# Reviewing mutations in an antibody Fv against a Bacteroidota type 11 methyltransferase

Target, a type 11 methyltransferase from Bacteroidota (possibly one domain of it): MKTVLVFKTSISKKSHIKTVKPFLNNLITKNEYWNFDLEDCDNILRVETQELKADSICKILNNQGFYCEELY

Starting Fv, heavy chain (HC) then light chain (LC): VH: DVQLQESGPSLVKPSQTLSLTCSVTGDSSGYLKVSWIRKFPGNRLEYMGYVFYDGDTDYNPSLKSRISITRDTSKNQYYLDLNSVTTEDTATYYCANLPPDYWGQGTLVTVSA VL: DIVLTQSPATLSVTPGNSVSLSCRASQSVSFILHWYQQKSHESPRLLIKFAKQLMSGIPSRFSGSGSGTDFTLSINSVETEDFGMYFCQQSYSDPDTFGGGTKLEIK

A model of the two together, with the target as the first chain:
């Protein structure tokens, strides 16, 4: 069963997404998805996943110098 | 710990190209992004641009016609070229990671005829 | 470009007193604002990232607050080593920009 993990981030522009995209794509499987909502004031990342942990996702962003905090 | 150090000429003539090198040691992550920031006389700081670990760049639009930031993956060195300098480009130049929690010592470059 | 206006330009303080430094953005930068200290003949040092997150090794007398357009750096019980320049910086919108700085000096 898939769940949706939600994160507050400092990803605020398209060049930031370009930076993290290869690492996020390498982390997920073909039936998992991610997207950023840059119109939200918290710069939301949503990840639809079966088994990924929030810490693994935040590590990806933190390694690239971005803020990442799981919501909920 | 990551260490950065700028090197290059301290005096450049107007219309020439300013070329600086940032040498980096201690980066065990392989994810370091290097930025260039300059401080003008009078304490104004200006972000110039950065280069990613994969070679992609993002430049301050005010400099985009004159700036090039590149890297040498084998030497762990990062380069700033600023073309067609004027006396208004006189500043202390820093390289830093991004977010800039590690900074080089800075190098003063004077542009003078 | 987002303009960051720091005030006051100079702040004179007796060691032991507390101070607050202001950074105001011309448009919202969310929480993506950072504070630096620069002493004479030194490189800038990152004190606080993302408005409130104190960097490792920075004394707890430093703190940050604010979001959107109004941000504050607070120093409780200023010590003699705290004198110098303080800059805010936003990395929310291109290009990254810095404030004009506040000079903290001994009264």
């Amino acid at each position: 069963m898939k769940t949706v993990l939600v994160f507050k981030t400092s990803i605020s522009k398209k060049s930031h997404i370009k930076t993290v995209k290869p690492f996020l794509n390498n982390l997920i499987t073909k039936n998992e998805y991610w997207n950023f909502d840059l119109e939200d004031c918290d710069n939301i990342l949503r990840v639809e996943t079966q088994e990924l942990k929030a810490d693994s996702i935040c590590k990806i962003l933190n390694n690239q110098g971005f803020y990442c905090e799981e919501l909920y | 710990d990551v260490q950065l150090q700028e090197s290059g000429p301290s005096l450049v003539k107007p219309s020439q190209t300013l070329s600086l090198t940032c040498s980096v040691t201690g980066d065990s992550s392989g994810y370091l992004k290097v930025s260039w920031i300059r401080k003008f006389p009078g304490n104004r700081l200006e972000y110039m641009g950065y280069v990613f670990y994969d070679g992609d760049t993002d430049y301050n639009p005010s400099l985009k016609s004159r700036i090039s930031i590149t890297r040498d993956t084998s030497k762990n060195q990062y380069y700033l070229d600023l073309n067609s300098v004027t006396t208004e480009d006189t500043a202390t130049y820093y390289c830093a990671n991004l977010p800039p929690d590690y900074w080089g010592q800075g190098t003063l470059v004077t542009v003078s005829a | 470009d987002i303009v960051l206006t720091q005030s006051p330009a100079t702040l004179s303080v007796t060691p032991g007193n507390s101070v607050s430094l202001s950074c105001r953005a011309s448009q919202s930068v969310s929480f993506i604002l950072h504070w630096y200290q620069q002493k004479s003949h030194e490189s800038p040092r990152l004190l606080i990232k993302f408005a409130k997150q104190l960097m490792s090794g920075i004394p707890s007398r430093f703190s940050g607050s604010g979001s959107g357009t109004d941000f504050t750096l607070s120093i409780n019980s200023v010590e003699t080593e705290d004198f110098g320049m303080y800059f805010c910086q936003q990395s929310y919108s291109d290009p990254d920009t810095f404030g004009g700085g506040t000079k903290l000096e001994i009264k």

The site includes helical residues from Ser15 to Phe23, Asn63 and Gln64 followed by the Gly65–Tyr67 loop, and the stretch from Lys8 to Lys13. Numbering is sequential along each chain. Binder residues carry HC or LC; all others are the target's. Structures and outcomes alike are model predictions, so experiments could show something different.

## Trial 1: tryptophan in place of HC Tyr31, glycine in place of HC Asp56

I'd call this pair neutral for predicted binding, so the starting design remains the running best. Tryptophan keeps tyrosine's contact with Phe23 but loses Asn63, and glycine gives up the salt bridge to Lys18. The hydrogen bond from HC Lys33 to the Gln64 backbone also goes. These losses leave the tie unexplained.

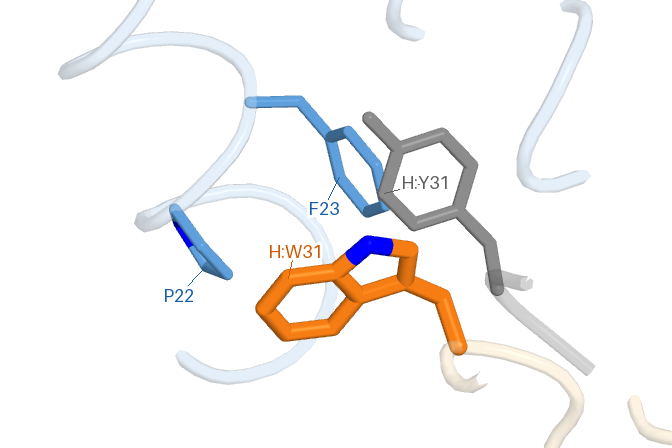
Tryptophan in place of HC Tyr31 near Pro22 and Phe23, old binder overlaid on the new pose, with the old side chain gray, the new orange and target residues blue. These views use one predicted model apiece and draw its polar contacts as dashes; a bond that most other predictions lack is treated as absent in the text.

## Trial 2: histidine in place of HC Tyr31, phenylalanine in place of LC Tyr92

This binder roughly matches the running best in predicted binding and is set aside. Histidine holds Phe23 but not Asn63, and the HC Lys33 bond disappears again. Phenylalanine preserves both the packing and the backbone hydrogen bond with Ser12, suggesting that the tyrosine hydroxyl is dispensable.

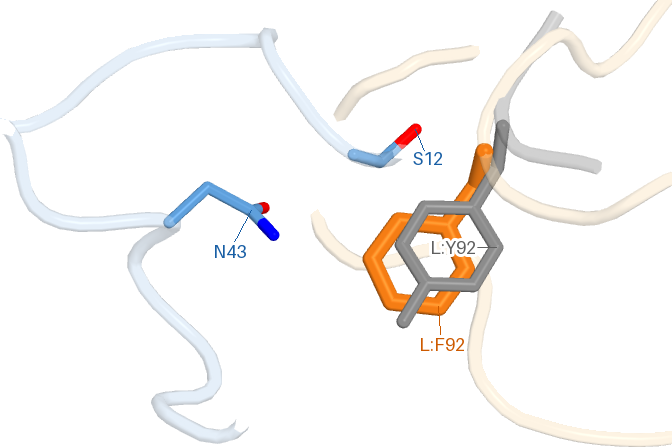
Phenylalanine in place of LC Tyr92, with Ser12 and Asn43.

## Trial 3: lysine in place of HC Tyr31, glutamine in place of HC Pro100

Predicted target engagement improves, and this becomes the running best. Lysine lies against Pro22 and Phe23, plausibly using its hydrocarbon stem. Where proline made no steady contact, glutamine packs against Gln64 and hydrogen-bonds to its side chain and backbone.

HC Tyr50 gains contact with Ser15 and HC Pro99 with Phe66, while HC Lys33 and LC Ser30 lose their bonds to the Gln64 and Cys41 backbones. Neither mutation can take sole credit.

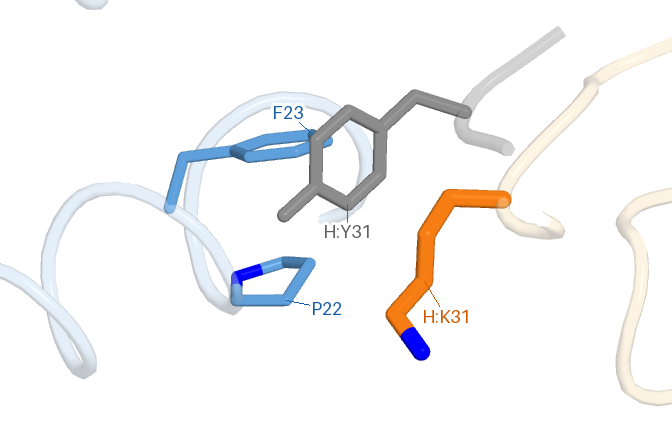
Lysine in place of HC Tyr31 near Pro22 and Phe23, with the old binder overlaid on the new pose.

## Trial 4: glutamate in place of HC Pro99

With this mutation, the predicted verdict is a large improvement, and it is carried forward. Proline touched Gly65 and Phe66; glutamate keeps only Phe66. HC Gln100 trades its Gln64 hydrogen bonds for one to the Asn63 backbone, and framework residue LC Lys49 bonds to the Gly65 backbone.

Removing proline may let CDR-H3 settle differently, and an acid may suit this lysine-rich site. Glutamate forms no salt bridge with the target, however, so its own contacts don't explain the gain.

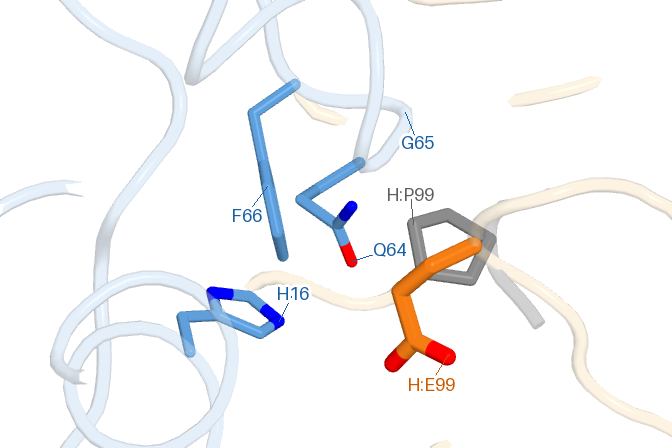
Glutamate in place of HC Pro99, with His16, Gln64, Gly65 and Phe66.

## Trial 5: isoleucine in place of LC Ser93

Edited this way, the binder is expected to bind about as strongly, and serine stays. Both side chains only graze Lys13, so the added hydrophobic bulk probably has little to rest against.

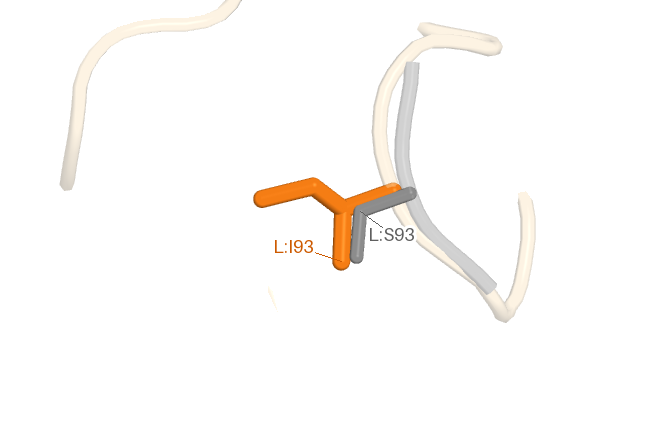
Isoleucine in place of LC Ser93, with no target residue close enough to draw.

## Trial 6: glutamine in place of HC Tyr50, serine in place of HC Asp54

Put simply, the pair makes the modelled binder stick less tightly. Glutamine only brushes Ser15, where tyrosine packed, and serine loses the salt bridge that HC Asp54 makes with Lys18 in the running best. HC Lys33 picks up Thr19, but HC Phe52 loses it, and HC Lys31 leaves Pro22. Either mutation could be loosening the hold on this helix.

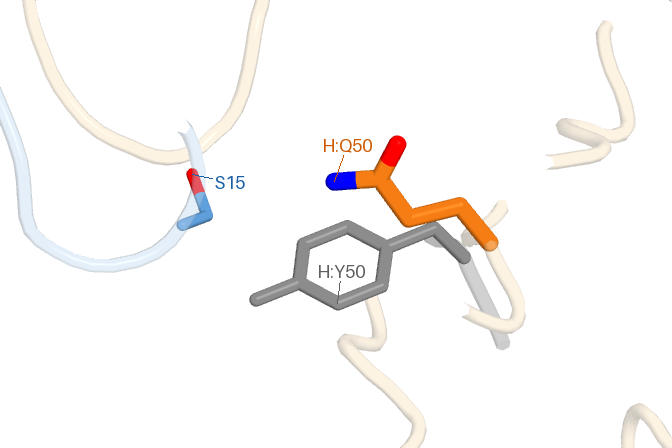
Glutamine in place of HC Tyr50, with Ser15.

## Trial 7: arginine in place of HC Glu99, tyrosine in place of LC Phe50

I'd call this pair a heavy loser for predicted binding. Glutamate lay against Phe66, and phenylalanine against Ser10, Phe66 and Tyr67. The new complex cannot be placed reliably, so its contacts are unknown. Charge reversal or a crowded hydroxyl could be responsible.

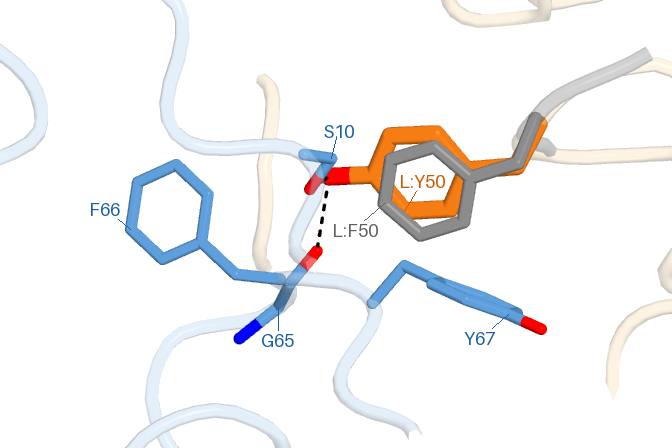
Tyrosine in place of LC Phe50, with Ser10, Gly65, Phe66 and Tyr67.

## Trial 8: leucines in place of HC Lys31 and HC Gln100

This binder is predicted to underperform the running best by a wide margin. HC Leu31 loses Pro22 and hardly reaches Phe23. HC Leu100 has no amide to bond with the Asn63 backbone and also leaves Gln64. HC Phe52 comes off Ser15 and HC Glu99 off Phe66. New contacts from LC Ser30 to Cys41 and LC Phe31 to Thr9 apparently cannot compensate.

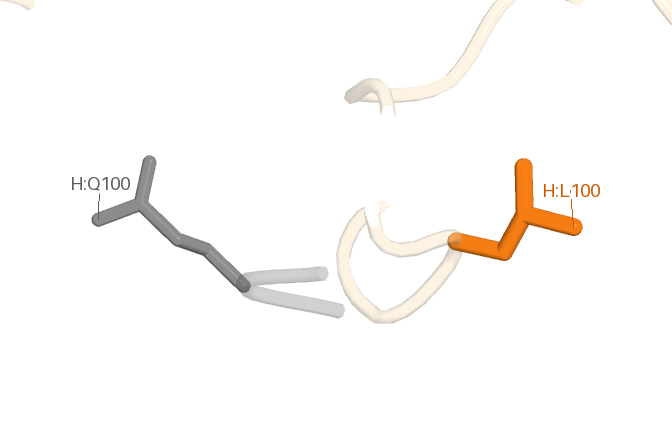
Leucine in place of HC Gln100, with the old binder overlaid on the new pose and no target residue close enough to draw.

## Trial 9: glycine in place of HC Asp56

Computed engagement falls relative to the running best. Aspartate both packs against Lys18 and pairs with its charge, whereas glycine scarcely touches it. The tie in trial 1 may therefore have depended on the accompanying tryptophan or the earlier background.

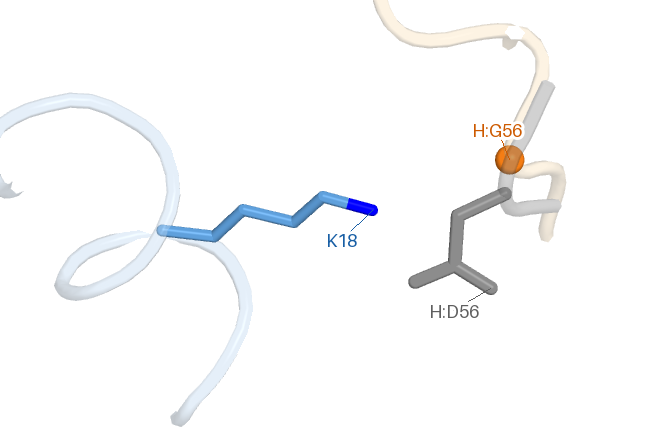
Glycine in place of HC Asp56, with Lys18.

## Trial 10: isoleucine in place of HC Tyr53

Here the predicted verdict is a large impairment. In the running best, tyrosine only skims Lys18 and Pro22; isoleucine makes no steady contact. HC Lys31 loses Pro22, while LC Ser30 and LC Ser91 gain hydrogen bonds to Cys41 and Ser12. Tyrosine's slight contacts don't account for such a drop, though its ring may support neighboring binder residues.

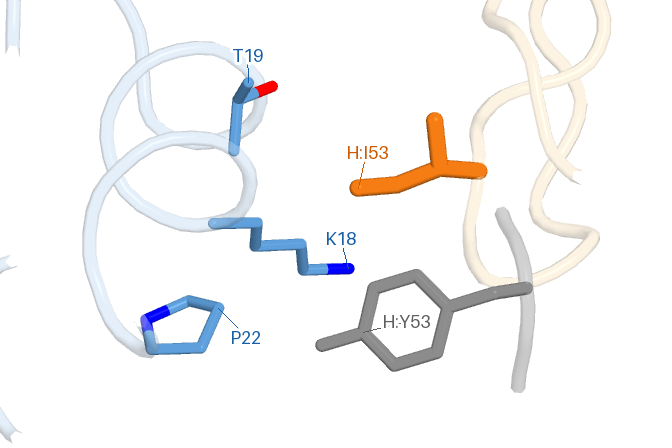
Isoleucine in place of HC Tyr53, with Lys18, Thr19 and Pro22.

## Trial 11: tryptophan in place of HC Asp54

With this mutation, the binder is expected to bind less strongly. Tryptophan packs against Lys18 but cannot reproduce the salt bridge, and HC Lys31 slips off Pro22. Ring contact seems an incomplete substitute for charge pairing.

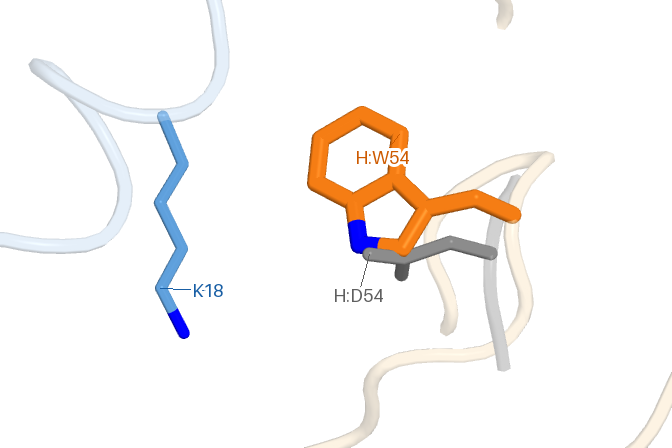
Tryptophan in place of HC Asp54, with Lys18.

## Trial 12: tyrosine in place of HC Phe52

The added hydroxyl makes the modelled binder stick far less tightly. Tyrosine retains the packing against Ser15, Lys18 and Thr19, and even adds hydrogen bonds to the Ser15 backbone and Thr19. The contacts don't explain the loss; burying a polar group may cost more than those bonds repay.

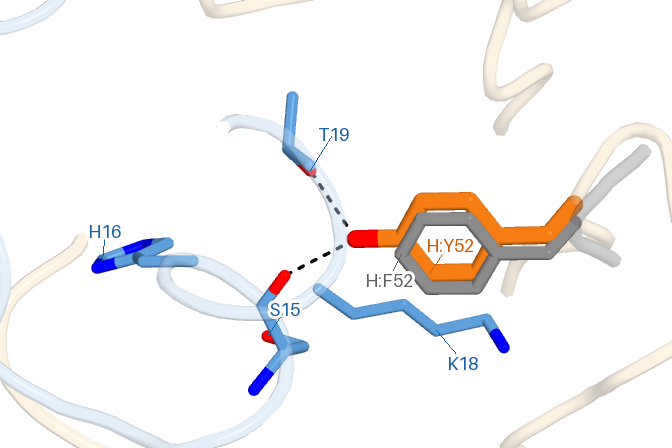
Tyrosine in place of HC Phe52, with Ser15, His16, Lys18 and Thr19.

## Trial 13: methionine in place of HC Glu99, lysine in place of LC Tyr92

I'd call this combination a major setback for predicted binding. Methionine keeps Phe66 and adds Gly65, but removes the negative charge. Lysine retains the backbone bond to Ser12 without the ring's packing, and HC Tyr50 loses Ser15. Both mutations make the binder more positive, which may be unfavorable near the target's lysines.

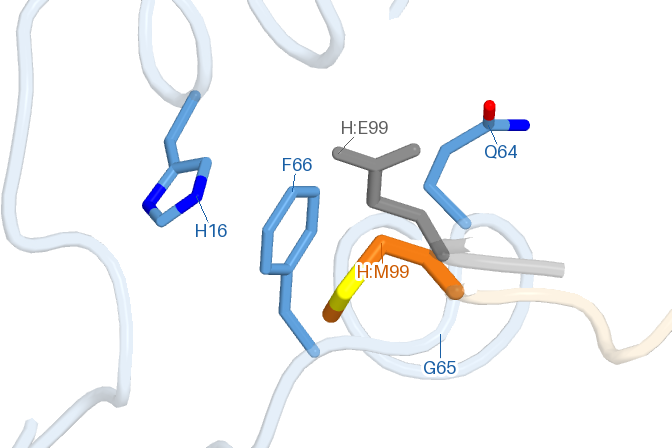
Methionine in place of HC Glu99, with His16, Gln64, Gly65 and Phe66.

## Trial 14: arginine in place of HC Lys31, threonine in place of LC Asp94

This binder falls short of the running best in predicted binding. Arginine keeps Pro22 but loses Phe23. Threonine gives up aspartate's packing and salt bridge with Lys13, leaving only a glancing touch. Either loss could matter.

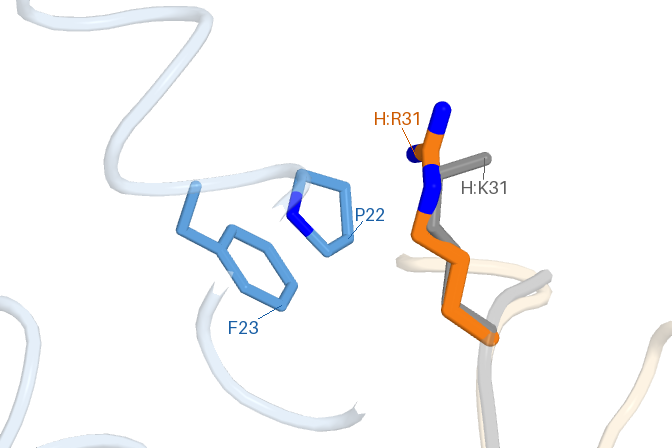
Arginine in place of HC Lys31, with Pro22 and Phe23.

## Trial 15: serine in place of HC Asp54

Predicted engagement drops sharply relative to the running best. Serine loses the Lys18 salt bridge and makes no steady contact instead. Tryptophan's milder penalty may reflect its remaining packing. This mutation alone could account for the decline in trial 6, though why that pair suffers less is unclear.

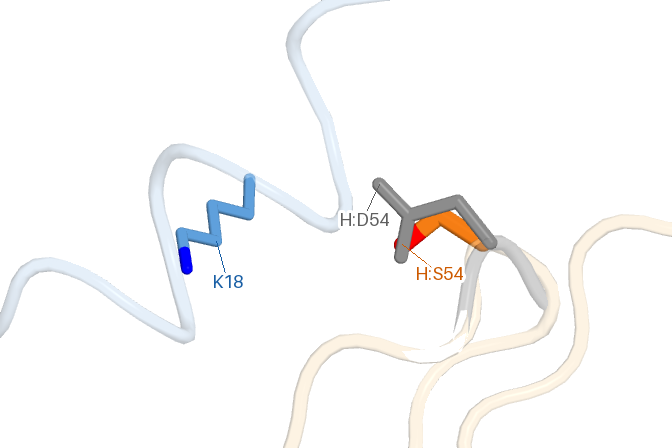
Serine in place of HC Asp54, with Lys18.

## The resulting design

The best design overall comes from trial 4 and carries HC Lys31, HC Glu99 and HC Gln100. Its interface is confidently modelled, and it is predicted to bind far better than the start.

Final sequence: VH: DVQLQESGPSLVKPSQTLSLTCSVTGDSSGKLKVSWIRKFPGNRLEYMGYVFYDGDTDYNPSLKSRISITRDTSKNQYYLDLNSVTTEDTATYYCANLEQDYWGQGTLVTVSA VL: DIVLTQSPATLSVTPGNSVSLSCRASQSVSFILHWYQQKSHESPRLLIKFAKQLMSGIPSRFSGSGSGTDFTLSINSVETEDFGMYFCQQSYSDPDTFGGGTKLEIK

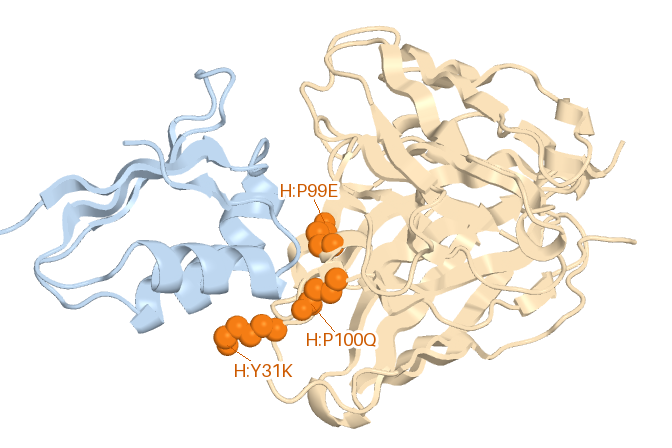
The whole final complex, with the target pale blue, the binder pale orange and side chains that differ from the start as orange spheres.

## What this target wants

The predictions favor acids facing the target's lysines. HC Asp54 and HC Asp56 pair with Lys18, and replacing either alone weakens modelled binding. LC Asp94 and LC Asp96 pair with Lys13, though neither is tested alone.

At the Asn63–Phe66 stretch, they favor glutamate over proline at HC 99, alongside a hydrogen-bonding glutamine at HC 100. HC Lys31 covers Pro22 and Phe23, but its individual benefit is unresolved.

Aromatic rings supply much of the packing: HC Tyr50 and HC Phe52 against the Ser15 helix, LC Phe31 and LC Phe50 around Ser10 and Tyr67, and LC Tyr92 against Ser12. Phenylalanine appears acceptable at LC 92, as does isoleucine at LC 93.

The predictions argue against removing the interface acids, adding a hydroxyl at HC 52, or trading the HC Tyr53 ring for isoleucine, however slight its contact looks.